The target is FAD assembly factor SdhE from Gammaproteobacteria.

Target sequence: MAQDSRIPGDLQKIYWRSRRGMLELDLLLVPFTLEAYAGLSPADQLRYRQLLECEDQDLFAWLMRREAAADRQPLIDRILAHNSARSEKAD

Starting minibinder sequence: SSAFLEFLRRNRPRSRRGLEAALRFLRRVRRFILRFLPVMRANPHPDEEEKERLIRQYEGYLRETERLIRETERALRRV

Structure prediction before any mutation:
């Protein structure tokens, strides 16, 4: 079993919930789960878990079309910022 | 399926700037899939048949992404 690819047990449920089957969403949510979630405050972790319970259609609108409501906007911005930073670092 | 990969397949940009932007995106997608597939393979899923379906789906995404990268690189050389 590949040790470098193993997800900690406490993240496995979050990981499978963040995998939506839509490539566009997975591209944003999966890296955030694996790389940022553990560093979030407990309040933001709860907000993220609640976000993952929303429908794919809503997630797509908020993440891809920037249509999030004000109460979700800070978390959506963090997810988008995390992926922008990843793109710049990976070059 | 990925609507964005399908869009790029059907609507390839014609400008240098558009081709470069498409190539950057496609390379990000390839990098993501190459990192994600080993994670899927290494971690248990409650439904192993669903896991295998997802692995095959992402293997298909990888092949399509690599094809689009090659096509975009060729187009960029001709601009």
């Amino acid at each position: 079993m590949a040790q470098d690819s193993r997800i900690p047990g406490d993240l496995q449920k979050i990981y499978w919930r963040s995998r939506r089957g839509m490539l566009e969403l997975d591209l944003l949510l999966v890296p955030f789960t694996l790389e940022a979630y553990a560093g979030l405050s407990p309040a933001d972790q709860l907000r993220y878990r609640q976000l993952l319970e929303c429908e794919d259609q809503d997630l797509f609108a908020w993440l891809m079309r920037r249509e999030a409501a004000a109460d979700r906007q800070p978390l959506i911005d963090r997810i988008l910022a995390h992926n922008s930073a990843r793109s710049e670092k990976a070059d | 399926s990925s609507a964005f990969l399908e869009f790029l397949r059907r609507n390839r940009p014609r400008s240098r700037r558009g081709l470069e932007a498409a190539l950057r995106f496609l390379r990000r997608v390839r990098r993501f899939i190459l990192r994600f597939l080993p994670v899927m393979r290494a971690n248990p899923h409650p439904d192993e048949e669903e896991k295998e379906r997802l692995i095959r789906q992402y293997e298909g995404y990888l092949r399509e992404t690599e094809r689009l990268i090659r096509e975009t690189e060729r187009a960029l050389r001709r601009v």

All structures and binding effects described here are inferred by computation, not observed in experiments.

What happens when the binder's second helix receives the mutation p.Val29Arg? Computed binding goes down sharply, and the starting design remains the reference, the one to beat. Val29 rests against the target's Leu23, whereas the arginine variant cannot be placed reliably on the target. A long, charged side chain probably fits poorly where a compact, nonpolar one meets a leucine.

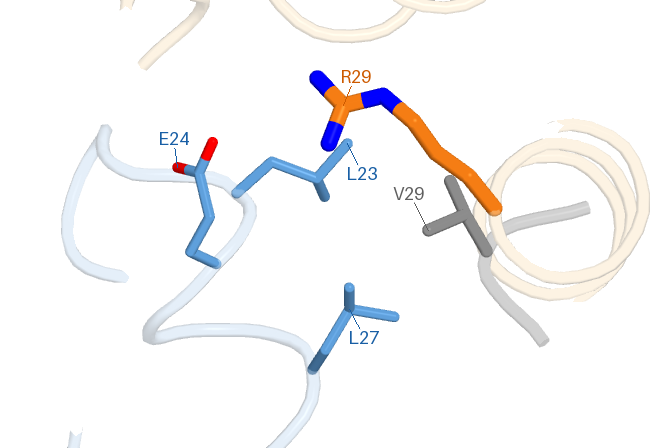
The mutation p.Val29Arg is shown with the old side chain in gray, the new one in orange, and target residues Leu23, Glu24 and Leu27 in blue. Dashes in these pictures mark polar contacts in a single prediction; some don't hold up in repeat predictions, and the text doesn't count them.

How does p.Phe32Met, a turn further along that helix, compare? Computed binding hardly moves, so the reference stays. The phenylalanine ring spans the target's Leu23, Asp26, Leu27, Val30 and Pro31, of which methionine keeps only Leu27. The binder's Val29 also leaves target Leu23, but its Phe36 gains target Asp26 and Leu27, which may offset the losses.

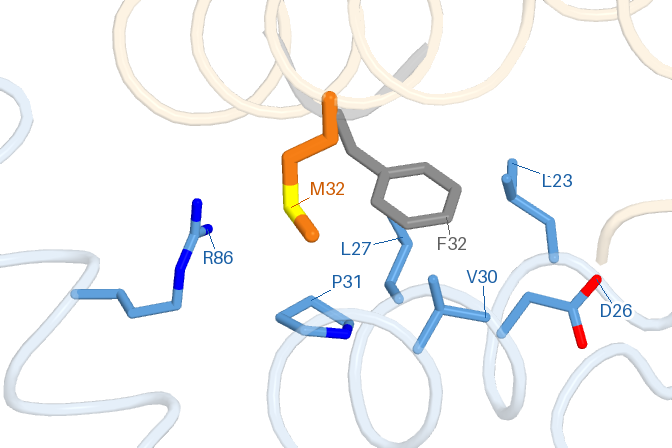
The site of p.Phe32Met appears with target Leu23, Asp26, Leu27, Val30, Pro31 and Arg86.

What about p.Arg31Val, next door? The variant is expected to bind about as well as the reference and is not kept. Arginine lies against the target's Ala90, while valine finds no lasting partner. Elsewhere, binder Phe4 reaches target Met64, and binder Asn43 hydrogen-bonds to target Gln12. The Ala90 contact seems dispensable.

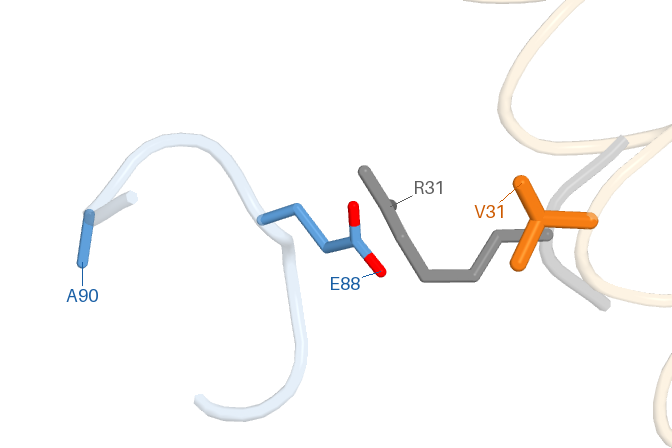
Target Glu88 and Ala90 are drawn around p.Arg31Val.

In the loop after the second helix, what does p.Pro44Phe do? It leaves computed binding essentially level, and proline stays. Either residue hydrogen-bonds to the target's Trp16 through the backbone, which may be why such different side chains perform alike.

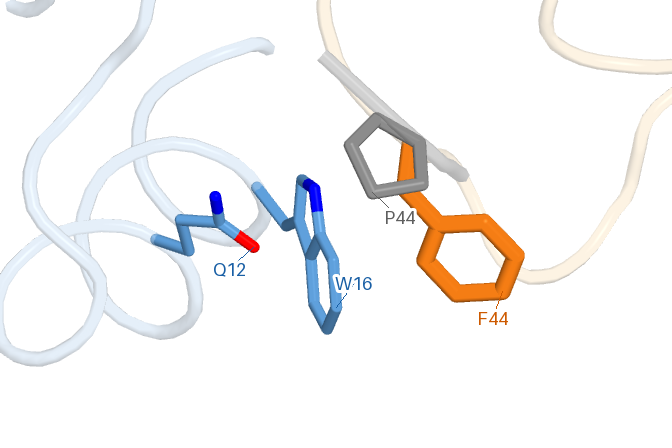
This view shows p.Pro44Phe with target Gln12 and Trp16.

What if one round combines p.Met40Val in the second helix with p.Tyr58Phe and p.Tyr61Phe in the third? The result is expected to be a weaker binder and is set aside. In the reference, Met40 grazes target Tyr15, both binder tyrosines lean on target Leu23, and Tyr58 also touches and hydrogen-bonds to target Asp26. Phenylalanine lacks tyrosine's hydroxyl, so losing that bond is a plausible cost. However, the variant has no trustworthy modelled placement, and no single mutation can be blamed.

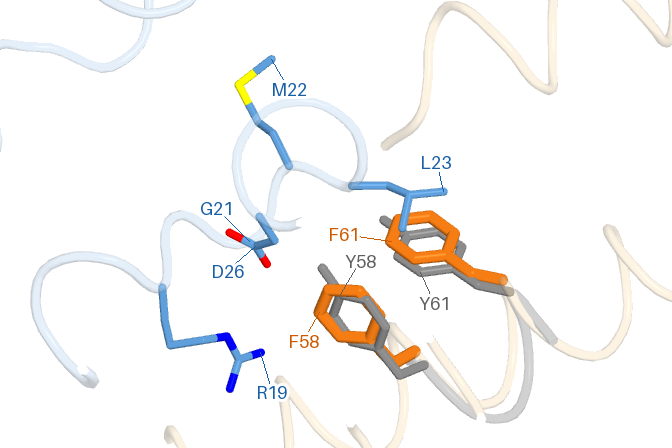
The mutations p.Tyr58Phe and p.Tyr61Phe are shown with target Arg19, Gly21, Met22, Leu23 and Asp26.

How does the design respond to p.Phe4Met in the first helix? Computed binding goes up, and this variant becomes the reference. Both residues make a backbone hydrogen bond to the target's Glu24, and phenylalanine also rests against it. Methionine adds no new contact, so the contacts leave the gain unexplained.

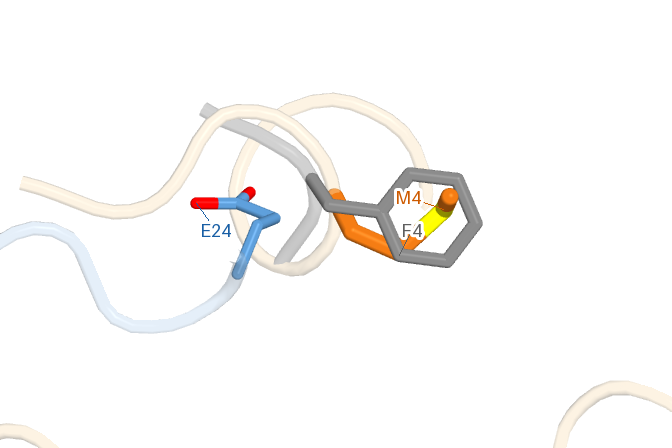
Target Glu24 is drawn beside p.Phe4Met.

With Met4 in place, what comes of p.Arg35Lys in the second helix? Computed binding is about the same, and arginine is retained. Arg35 forms a salt bridge with target Glu35 but also sits near the positive charge of target Arg86. Lysine loses the bridge and keeps the likely repulsion. Meanwhile, binder Arg28 gains a hydrogen bond to target Asn83, and binder Leu54 parts from target Arg19. The bridge does not appear essential.

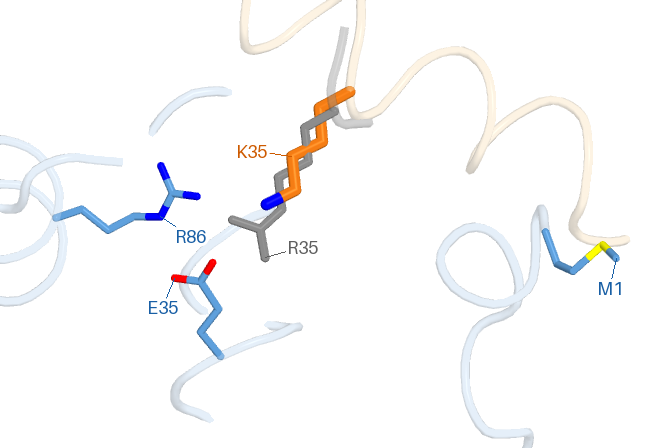
The site of p.Arg35Lys is shown with target Met1, Glu35 and Arg86.

Back at binder position 32, how does p.Phe32Leu fare? This design is expected to be a weaker binder, so Phe32 stays. Like methionine, leucine holds only target Leu27 out of the ring's broad patch. New contacts arise from binder Arg28, Ile33 and Phe36 to target Asn83, Leu23 and Asp26, respectively. Since methionine gives up the same partners without penalty, lost coverage cannot be the whole story. Perhaps its flexible chain adapts to this surface more easily than branched leucine does.

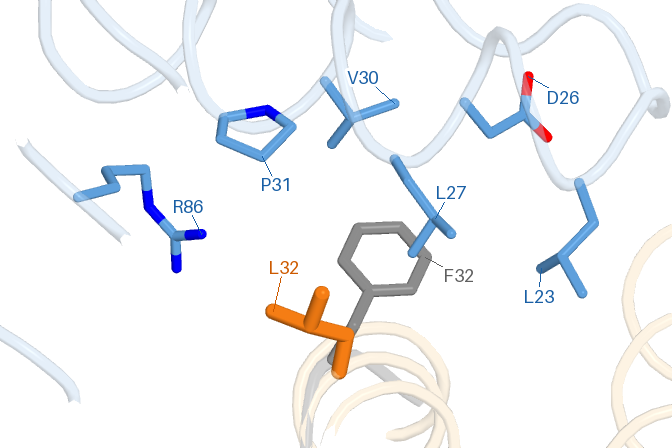
Target Leu23, Asp26, Leu27, Val30, Pro31 and Arg86 accompany p.Phe32Leu.

What follows from p.Asn43Phe, in the loop between the second and third helices? Computed binding goes down, and the mutation is dropped. Asparagine hydrogen-bonds to the backbone of target Ser5 and Ile7 and nestles against Arg6 and Ile7. Phenylalanine's side chain cannot make those bonds and settles instead on target Gln12, Tyr15 and Trp16, while binder Ala42 loses target Ser5. The rigid ring seems to gain too little at its new site to repay what is lost.

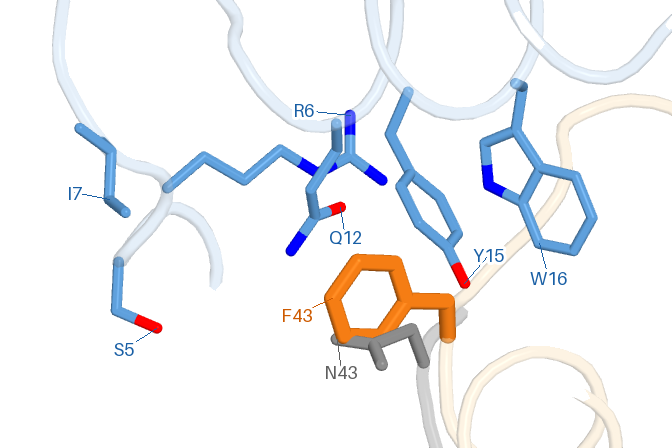
Here p.Asn43Phe appears with target Ser5, Arg6, Ile7, Gln12, Tyr15 and Trp16.

What is the effect of p.Tyr61Trp in the third helix? The variant is expected to be a stronger binder and takes over as the reference. Tyrosine contacts only the target's Leu23, while tryptophan extends across Gly21, Met22 and Leu23. Its larger ring system probably covers this stretch more fully, helped by glycine's lack of a side chain. The gain comes even though binder Tyr58 lets go of target Leu23.

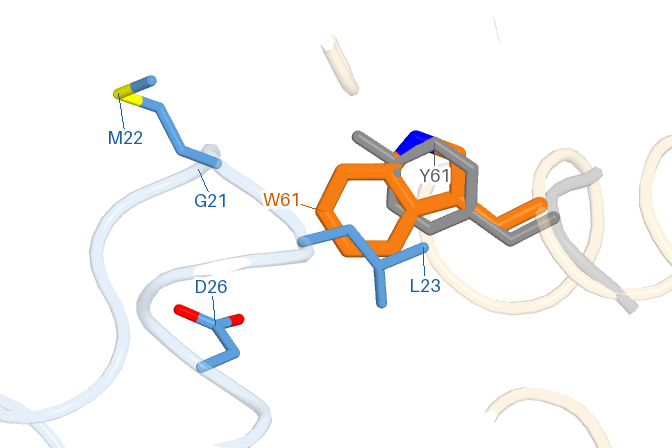
The mutation p.Tyr61Trp is drawn with target Gly21, Met22, Leu23 and Asp26.

Returning to the loop, where does p.Asn43Leu lead? Computed binding holds roughly steady, and Asn43 remains. As with phenylalanine, the bonds to the backbone of target Ser5 and Ile7 vanish, the side chain moves to target Gln12, Tyr15 and Trp16, and binder Ala42 leaves target Ser5. Those bonds therefore look replaceable. Leucine may fit the alternative site better than a ring, though the contacts do not distinguish them.

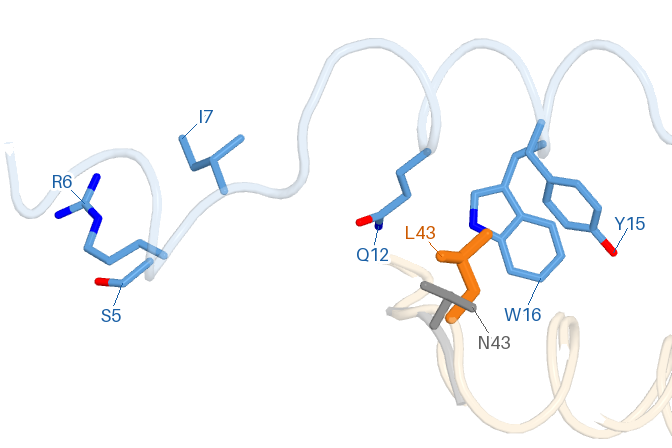
Target Ser5, Arg6, Ile7, Gln12, Tyr15 and Trp16 frame p.Asn43Leu.

How does p.Pro38Ile, within the second helix, turn out? Computed binding goes down, leaving the reference as it is. Both residues merely brush target Ser5, and the differences lie elsewhere. Binder Ser2 loses its hydrogen bond to target Glu24, Val29 its contact with target Leu23, and Arg35 its bridge to target Glu35, although Met4 gains target Leu23 and Leu27. Proline may shape the helix in a way that positions distant residues.

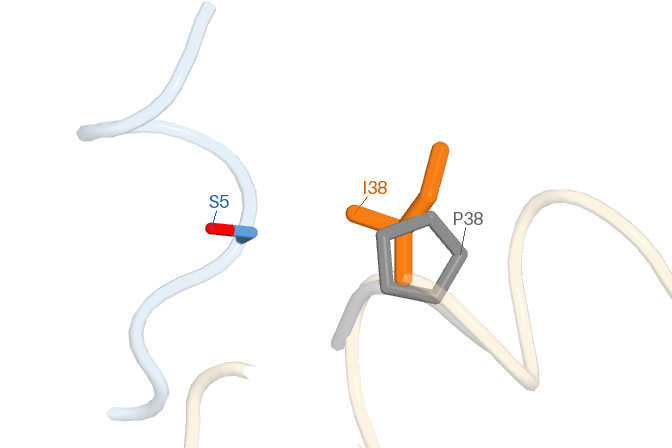
This close-up shows p.Pro38Ile and target Ser5.

What does p.Leu54Ser bring to the third helix? Computed binding goes up, and serine joins Met4 and Trp61 in the reference. Leucine only skims the target's Trp16 and Arg19. Serine sits against Arg19 and hydrogen-bonds to it, and binder Gln57 gains a bond to the same arginine. A small polar residue likely suits this charged partner by offering both an oxygen and room to approach.

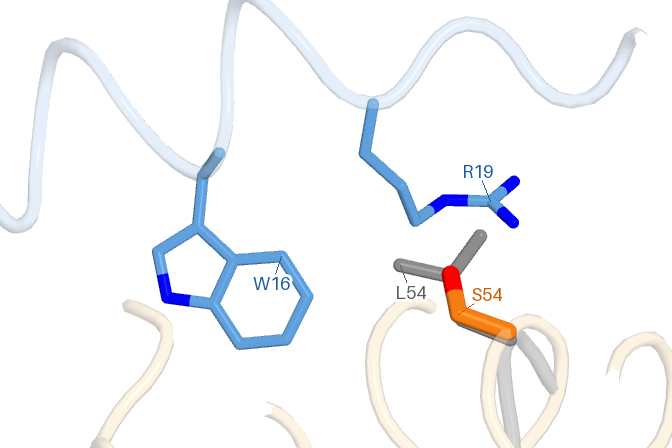
The site of p.Leu54Ser is shown with target Trp16 and Arg19.

What happens in a round that joins p.Leu5Arg in the first helix, p.Pro44Leu in the loop and p.Glu50Leu in the third helix? The design is expected to be a much weaker binder, and none is kept. Leu5 contacts target Leu23, but arginine finds no stable partner. Leu44 preserves the backbone bond to target Trp16 while losing proline's contact with Gln12, and Leu50 loses glutamate's faint touch on target Arg19. Binder Ser1 also loses its backbone bonds to target Gly21 and Leu23, and binder Ser2 slips off Leu23. Charge at position 5 may dislodge the binder's N-terminus, but the round does not isolate it.

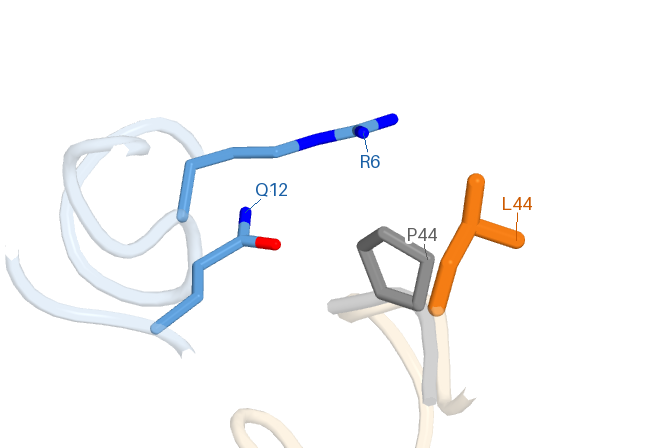
The mutation p.Pro44Leu appears with target Arg6 and Gln12.

And p.Gln57Tyr, in the third helix? Computed binding goes down steeply, so glutamine stays. Gln57 hydrogen-bonds to target Arg19 and to the backbone of target Gly21, against which it also rests. Tyrosine makes only glancing contact with target Gly21 and Leu23. Binder Ser1 loses its bond to Gly21, and binder Met40 and Lys51 leave target Trp16, though binder Pro46 and Tyr58 pick up Trp16 and Leu23, respectively. The bulky ring probably cannot reproduce the amide's bonding geometry.

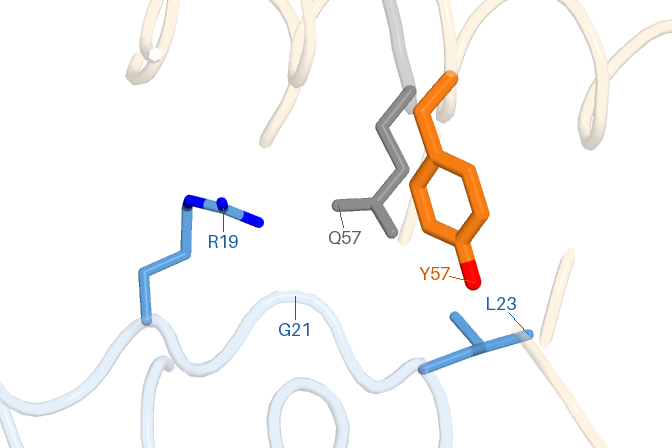
Target Arg19, Gly21 and Leu23 are drawn with p.Gln57Tyr.

At the end of the second helix, what does p.Ala42Met do? Expected binding is much as before, and alanine is kept. Alanine touches the target's Ser5, and methionine reaches Arg6 as well. Extra contact with this target loop apparently adds little.

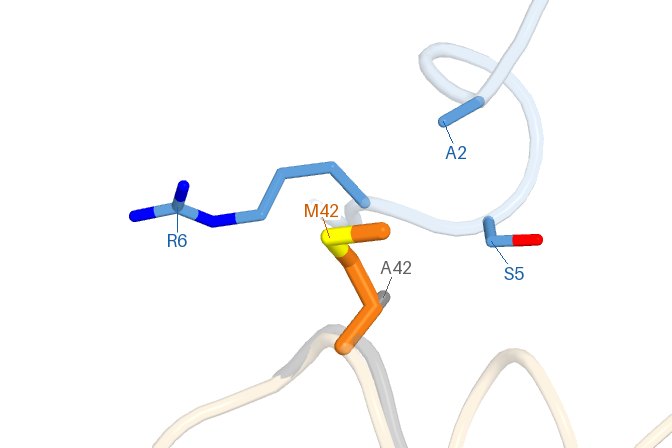
Here p.Ala42Met is shown with target Ala2, Ser5 and Arg6.

What if p.Arg35Gln removes a charge from the second helix? Computed binding shows no real shift, and the reference stands. The salt bridge to target Glu35 and the like-charge approach to target Arg86 give way to hydrogen bonds with both, while binder Met40 loses target Trp16. Giving up an attraction and a repulsion together may roughly cancel out.

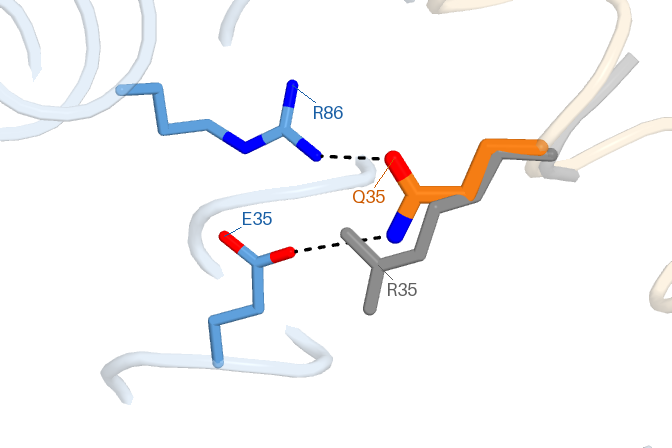
Target Glu35 and Arg86 appear beside p.Arg35Gln.

How do p.Met4Phe, p.Phe25Glu and p.Glu48Ser, in the first, second and third helices respectively, act together? The variant is expected to be a stronger binder and becomes the reference. Position 4 keeps its backbone bond to target Glu24 but no longer lies against that residue. Glu25 gives up phenylalanine's contact with target Leu27, position 48 has no persistent partner before or after, and binder Arg31 loses a salt bridge to target Asp91. These losses do not explain the gain, and no mutation can take the credit alone, especially as p.Met4Phe undoes an earlier improvement.

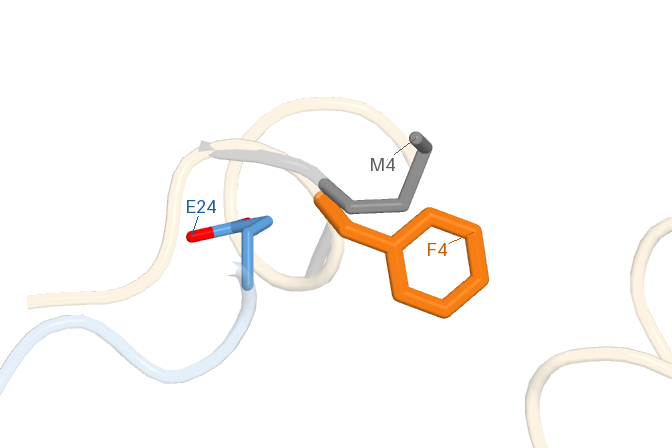
The mutation p.Met4Phe is shown with target Glu24.

This reference is the best design overall and is expected to be a far stronger binder than the start, with a confidently predicted interface. It carries p.Phe25Glu, p.Glu48Ser, p.Leu54Ser and p.Tyr61Trp, with position 4 back at phenylalanine.

Final sequence: SSAFLEFLRRNRPRSRRGLEAALRELRRVRRFILRFLPVMRANPHPDSEEKERSIRQYEGWLRETERLIRETERALRRV

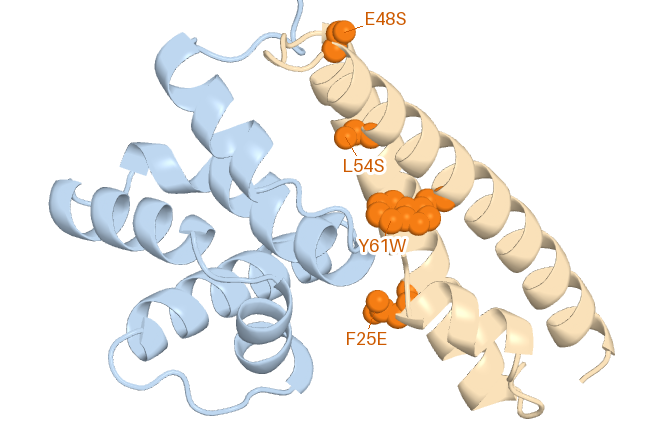
The whole final complex shows the target in pale blue, the binder in pale orange, and side chains that differ from the start as orange spheres.

For this target, the predictions favor nonpolar cover around its Leu23, supplied by binder Leu5, Val29, Phe32 and a broad aromatic ring at 61. Beside that patch they favor compact polar groups: serine at 54 and glutamine at 57 for target Arg19, with the glutamine also bonding to target Gly21. The best design also retains the hydrogen bond from Tyr58 to target Asp26, and the backbone bonds from its N-terminus to target Gly21, Leu23 and Glu24.

Binder positions 31, 35, 42 and 44 tolerate the single mutations tried. Position 32 accepts methionine but fares worse with leucine, and position 43 accepts leucine but fares worse with phenylalanine. The predictions argue against isoleucine in place of Pro38, tentatively against charge at 5, and most firmly against arginine at 29 or tyrosine at 57.